The target was rubrerythrin from Deferribacterales.

Target sequence: MEATVVEALKEAAQKEQLTYDFYEKLLSLVSELSAKKIIQELMDTKQRFKKDIEDSIMCGCLDKLGLDSTCKLRDLGIGKTGHSEVVKPDLNVQELLLIAIRHEDTSMKFYEKMAEKFAGSEAGEAFTRLAYDVACHKKDIQYIYDDIVNIEN

Starting minibinder sequence: MNYAERLSPADRREVRRVLRRMQAAGFSEQDLVDAAKMLYLIFAGEDELSNDEARRFLEQILGEPDDQ

Folding the sequences together gives this model.
Amino acid sequence: MEATVVEALKEAAQKEQLTYDFYEKLLSLVSELSAKKIIQELMDTKQRFKKDIEDSIMCGCLDKLGLDSTCKLRDLGIGKTGHSEVVKPDLNVQELLLIAIRHEDTSMKFYEKMAEKFAGSEAGEAFTRLAYDVACHKKDIQYIYDDIVNIEN
Amino acid sequence: MNYAERLSPADRREVRRVLRRMQAAGFSEQDLVDAAKMLYLIFAGEDELSNDEARRFLEQILGEPDDQ
């Protein structure tokens, strides 16, 4: 594996760790159950991403990165967040989802930039798959947000 | 450099709200700096800040560089 690819993967793993740590801080600011479930699933996803990247560095292989995509945020109970009571100084679920959507967009752009940087190589394909995985999570968060804003069935 | 000016006034208010809630919850200075790095990345859409840059951003957002 090229040294520049290893450096990019290390940067990616570090970004995933920083994201996990950030969501962990947000988790302590939220008391609403559905918001906690969303943060916990995002944290689990970031931990999986970091592990998969680190494993790729260890084996020197890129073929498994971005193949275990699971768009399961919608499985947390679409439409079950019909409550809206927020305890101060709490983040409500809408604020959390907007922050998460923006973060996933930034993360997607990072992976797209890496895919472009290594275009035409196996690394470029791996980063493309990771970007797609993040885009899927962003789409799921957007669906959940839309369901909450539009509570009429 | 004034990092806070890269955010819209609405975005600055949201970032400030999050950081002040973290302060009230007893997060350490380093936790606030780490959160400021992430919030800058999220809301400004720029490259990730260093620790020193993030500390400056944190101070600018909270409005009192030495009192925070």

All structures and outcomes here were computed, and none was measured experimentally.

## Mutant 1

With methionine 1 to glutamine and arginine 17 to asparagine, the binder likely ranked above the starting design. Position 1 made no lasting contact either way. In the binder's first helix, Asn17 only grazed target Glu95, where arginine had formed a salt bridge. The contacts did not explain the gain, but both mutations were carried forward.

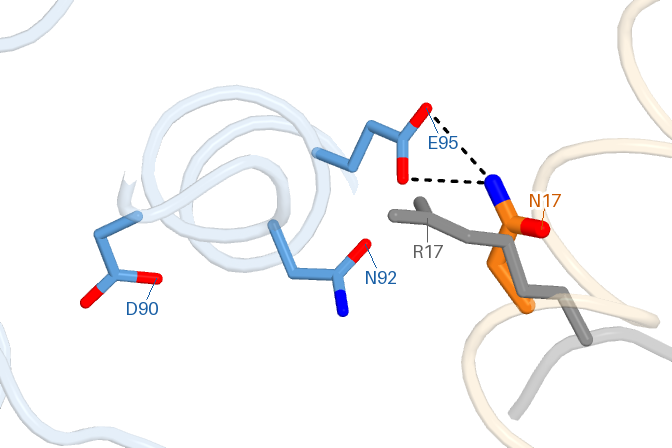
Arginine 17 to asparagine near target Asn92 and Glu95, with the old side chain gray, the new one orange and target residues blue. Only one of the repeated predictions is pictured each time, with dashes for its possible hydrogen bonds; the text counts only contacts that most of the models share.

## Mutant 2

For methionine 22 to threonine with methionine 38 to histidine, predicted binding was far weaker than the running best's. Binder Met22 had rested against target Lys25 and Leu29, and Met38, in the second helix, against target Leu18, Phe22 and His103. The mutant could not be placed reliably, perhaps because it had lost flexible, nonpolar side chains.

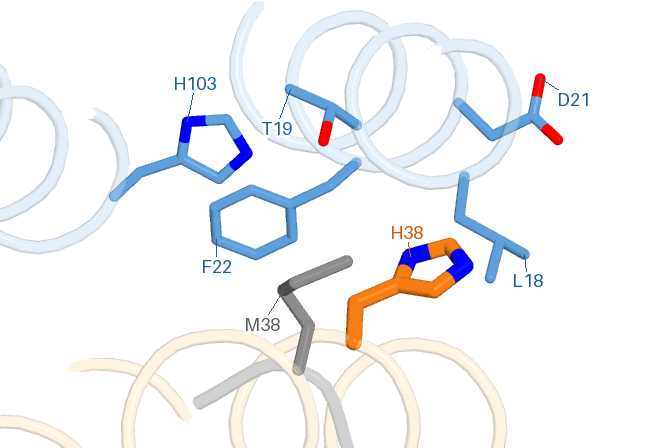
Methionine 38 to histidine near target Leu18, Phe22 and His103.

## Mutant 3

Once methionine 22 to phenylalanine and aspartate 31 to glutamate were made, the binder was expected to grip more loosely than the running best. The new ring kept methionine's contacts and added target Phe22 and Leu26, while binder Glu31 lay against target Lys25 as aspartate had. Broader contact brought no benefit, for no evident reason.

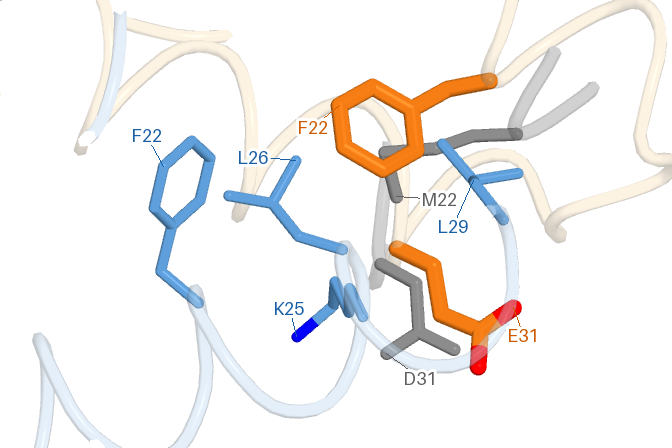
Methionine 22 to phenylalanine and aspartate 31 to glutamate near target Phe22, Lys25, Leu26 and Leu29.

## Mutant 4

Per the model, valine 18 to leucine with phenylalanine 27 to tyrosine probably impaired recognition of the target. Binder Leu18 settled against target Leu26, which valine had only brushed. In the binder's loop, Tyr27 stayed against target Lys25 and added a hydrogen bond to Ser28. Both looked helpful, so the contacts left the decline unexplained.

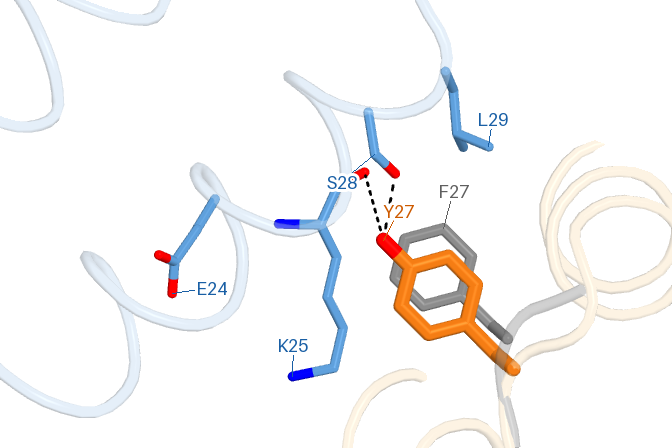
Phenylalanine 27 to tyrosine near target Lys25 and Ser28.

## Mutant 5

With arginine 21 to methionine and phenylalanine 43 to glutamine, the binder likely ranked below the running best. Binder Met21 leaned on target Leu29 and Asp90, which arginine had only skimmed. Binder Gln43 hydrogen-bonded to target Arg102 where the ring had lain against it. Losing that ring, or the positive charge near target Asp90, may have outweighed the new contacts.

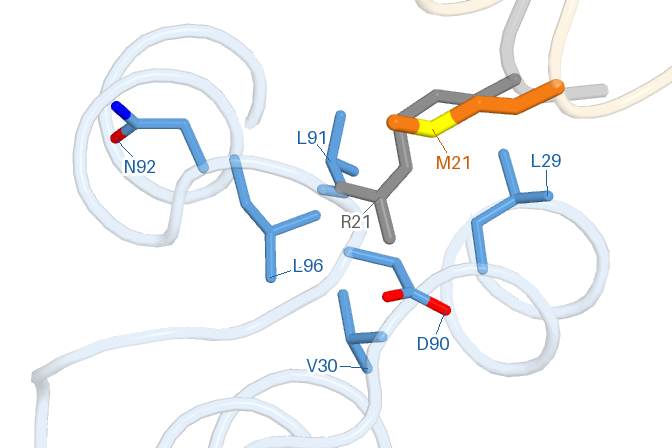
Arginine 21 to methionine near target Leu29, Asp90 and Asn92.

## Mutant 6

For asparagine 17 to histidine with methionine 38 to isoleucine, expected binding was much weaker than the running best's. No dependable complex emerged. Binder Asn17 had contributed little contact, so suspicion fell on position 38, where branched isoleucine may have fitted poorly against target Leu18, Phe22 and His103.

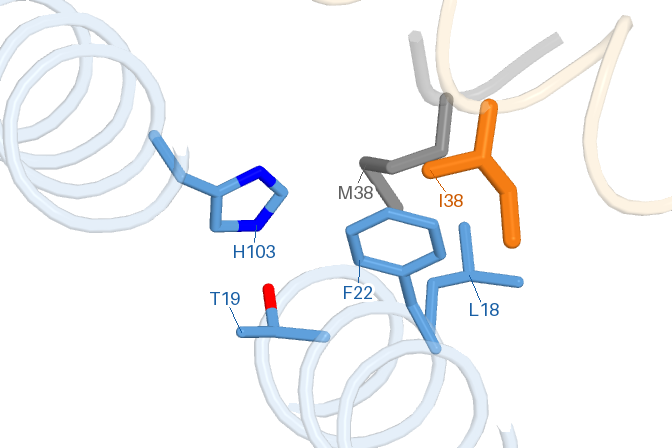
Methionine 38 to isoleucine near target Leu18, Phe22 and His103.

## Mutant 7

Once alanine 35 to methionine and glutamate 48 to aspartate were made, the predicted grip was far looser than the running best's. Binder Ala35 had lightly touched target Phe22, and the loop residue Glu48 had grazed target Leu18. The mutant's placement was uncertain, possibly because methionine needed more room than the second helix had there.

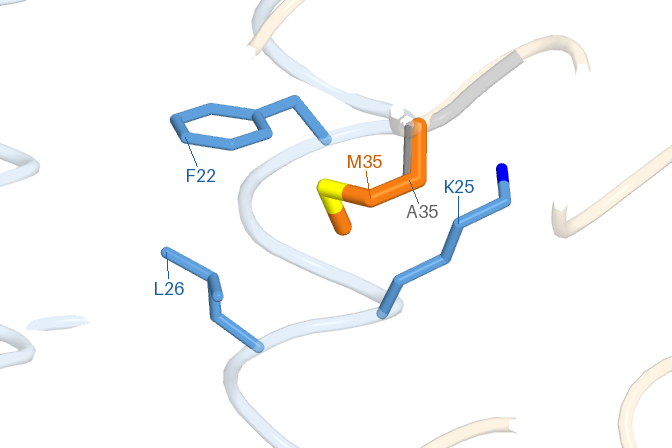
Alanine 35 to methionine near target Phe22, Lys25 and Leu26.

## Mutant 8

Per the model, methionine 22 to phenylalanine with leucine 39 to phenylalanine probably impaired recognition severely. Binder Met22 had met target Lys25 and Leu29, and binder Leu39 had met target Phe22. The mutant found no convincing position. Since mutant 3 had still docked with phenylalanine at 22, the added ring at 39 may have overcrowded the interface.

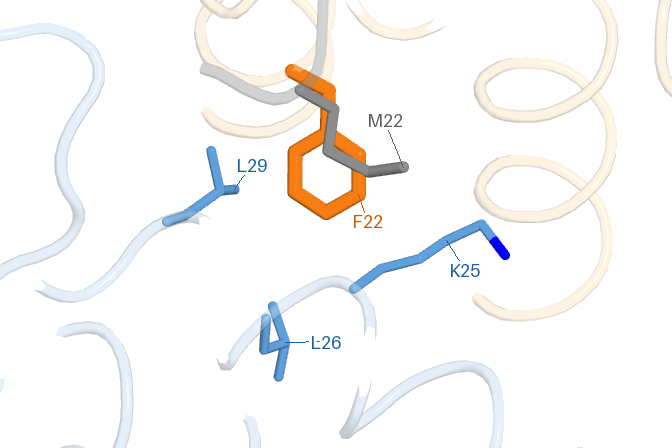
Methionine 22 to phenylalanine near target Lys25, Leu26 and Leu29.

## Mutant 9

With asparagine 17 to arginine and methionine 38 to lysine, the binder likely ranked far below the running best. It had no trustworthy docked structure. Arginine at 17 had been tolerated in the starting design, making lysine the likelier cause. Its positive charge may have suited neither the nonpolar target Leu18 and Phe22 nor the nearby Lys15.

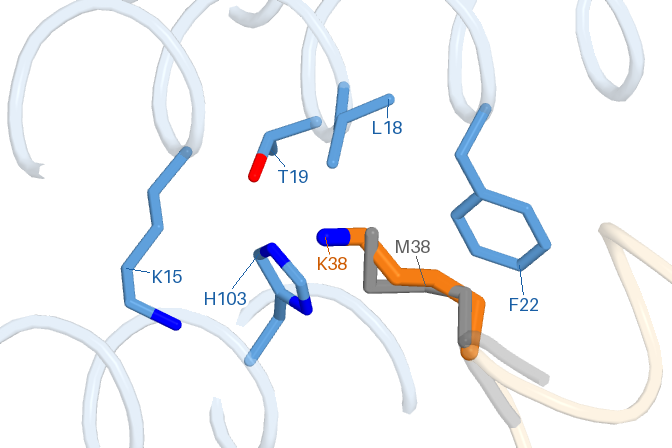
Methionine 38 to lysine near target Lys15, Leu18, Phe22 and His103.

## Mutant 10

For glutamate 14 to aspartate with aspartate 31 to glycine, predicted binding was weaker than the running best's. Shortening binder position 14 removed its faint contact with target Glu95 and Leu98. Binder Gly31 scarcely reached target Lys25, which binder Met22 also left. Reduced cover of that lysine may have outweighed a new backbone hydrogen bond between binder Ile42 and target Thr106.

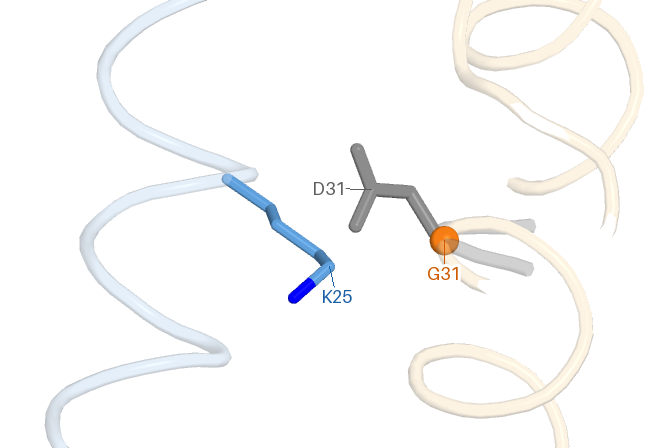
Aspartate 31 to glycine near target Lys25.

## Mutant 11

Once glutamate 14 to leucine and valine 18 to leucine were made, the binder was expected to grip far more tightly than the running best. Marginal contacts became firm ones, with binder Leu14 against target Glu95 and Ile99, and binder Leu18 against target Phe22 and Leu26. Removing a negative charge beside Glu95 while covering nonpolar surface plausibly helped. Leucine at 18 had appeared in the less favorable mutant 4, so its own share was uncertain. Both mutations were carried forward.

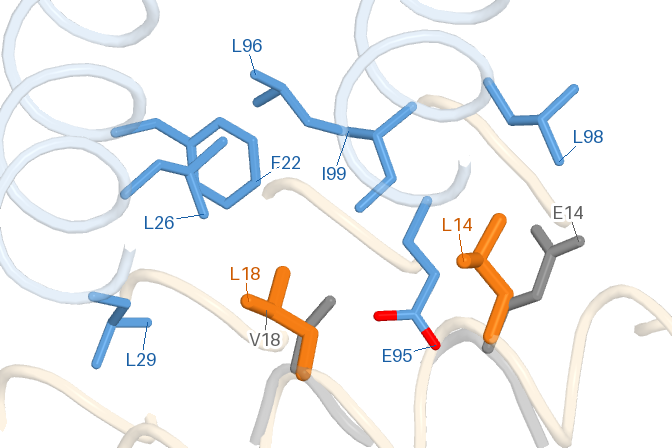
Valine 18 to leucine and glutamate 14 to leucine near target Phe22, Leu26, Glu95 and Ile99.

## Mutant 12

Per the model, methionine 38 to glutamate with isoleucine 42 to aspartate probably enhanced recognition. Binder Glu38 lay against target Phe22 and His103, giving up methionine's contact with target Leu18. Isoleucine had simply rested on His103, whereas binder Asp42 hydrogen-bonded to it and to target Thr106, and reached Arg102. Acidic side chains apparently suited this polar, basic patch, and unbranched glutamate may have fitted where histidine, isoleucine and lysine had not. Both mutations were kept.

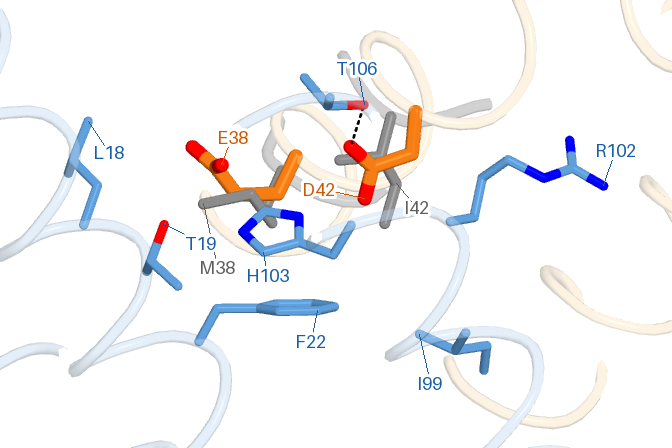
Isoleucine 42 to aspartate and methionine 38 to glutamate near target Phe22, Arg102, His103 and Thr106.

## Mutant 13

With phenylalanine 27 to methionine and leucine 41 to tyrosine, the binder likely ranked alongside the running best. Binder Met27 preserved the contacts with target Lys25 and Leu29, and Tyr41 the one with target Thr106, suggesting some tolerance at both positions. The running best stayed unchanged.

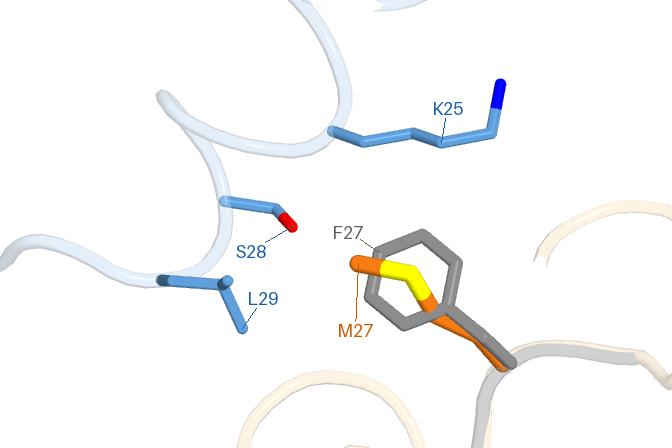
Phenylalanine 27 to methionine near target Lys25, Ser28 and Leu29.

## Mutant 14

For leucine 14 to asparagine with leucine 41 to glutamine, expected binding was far weaker than the running best's. The binder docked differently, and neither amide held steady contact. The leucines had covered target Glu95 and Ile99 from the first helix and Thr106 from the second, so their nonpolar bulk may have helped fix the orientation.

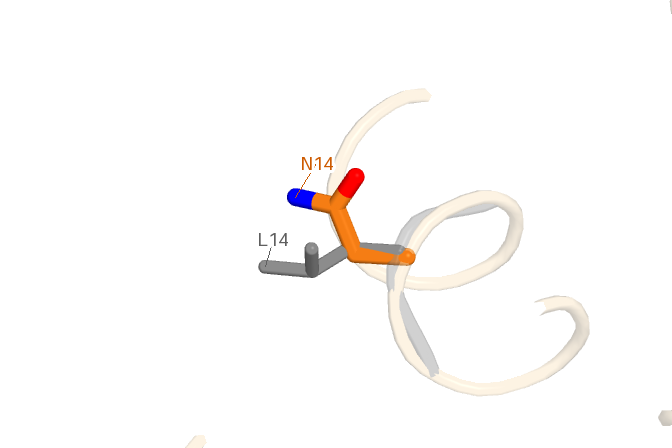
Leucine 14 to asparagine, with the old binder overlaid on the new pose and no target residue near enough to draw.

## Mutant 15

Once alanine 35 to isoleucine and aspartate 42 to isoleucine were made, the modelled grip was looser than the running best's. Binder Ile35 extended alanine's contact from target Phe22 to Lys25. Binder Ile42 still touched target His103 and Thr106 but lost the hydrogen bonds, although Glu38 gained one to His103. The missing aspartate or crowding at 35 could have been responsible.

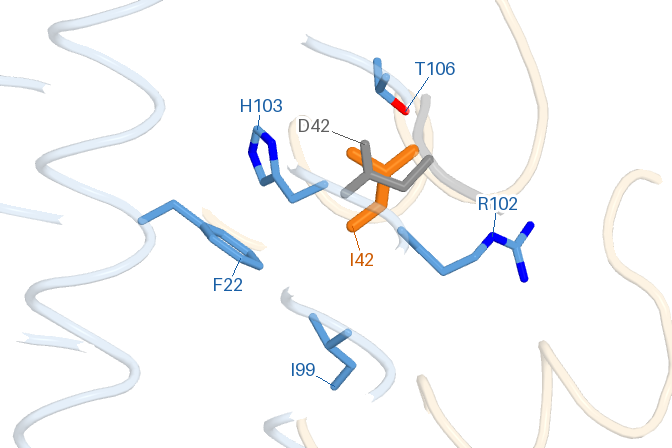
Aspartate 42 to isoleucine near target Arg102, His103 and Thr106.

## Mutant 16

Per the model, leucine 18 to valine with leucine 39 to glutamate probably impaired recognition greatly. Binder Val18 kept target Ile99 but no longer reached Leu26. Binder Glu39 stayed against target Phe22, putting a charge where leucine had offered a nonpolar surface. Either mutation could have weakened the hydrophobic center.

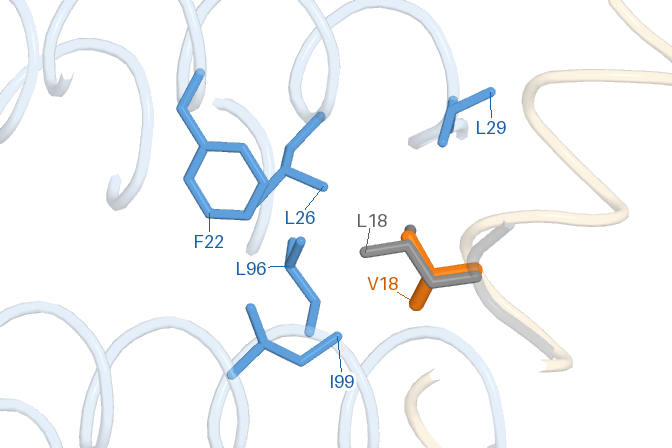
Leucine 18 to valine near target Phe22, Leu26 and Ile99.

## What the predictions favored

The best design was mutant 12, which also carried the mutations of mutants 1 and 11. It was predicted to bind far better than the starting design, with a confidently modelled interface.

Final sequence: QNYAERLSPADRRLVRNLLRRMQAAGFSEQDLVDAAKELYLDFAGEDELSNDEARRFLEQILGEPDDQ

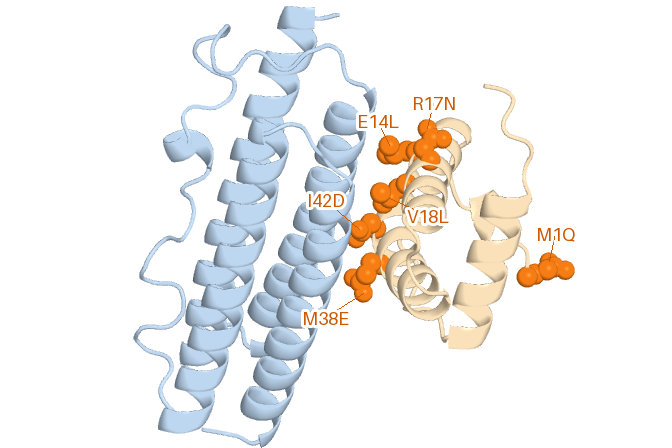
The final complex, with the target pale blue, the binder pale orange and side chains changed from the start as orange spheres.

Because mutations came in pairs, preferences at single positions remained inferences. The predictions favored a nonpolar center, with binder leucines 14 and 18 over target Ile99 and Leu26, and Leu39 and the small Ala35 against target Phe22. Binder Met22, Phe27 and Asp31 covered target Lys25, while Phe43 met target Ile99 and Arg102.

Around that center, they favored complementary polar groups: binder Glu38 and Asp42 by target His103, with Asp42 also hydrogen-bonding to Thr106. The final model had salt bridges from binder Asp11, Arg21 and Glu48 to target Arg102, Glu95 and Lys15, respectively.

The predictions argued against short polar residues at binder position 14, extra bulk at 35, a ring or charge at 39, and histidine, isoleucine or lysine at 38. Phenylalanine at 22 and tyrosine at 27 added contacts, yet appeared only in mutants predicted to bind less well.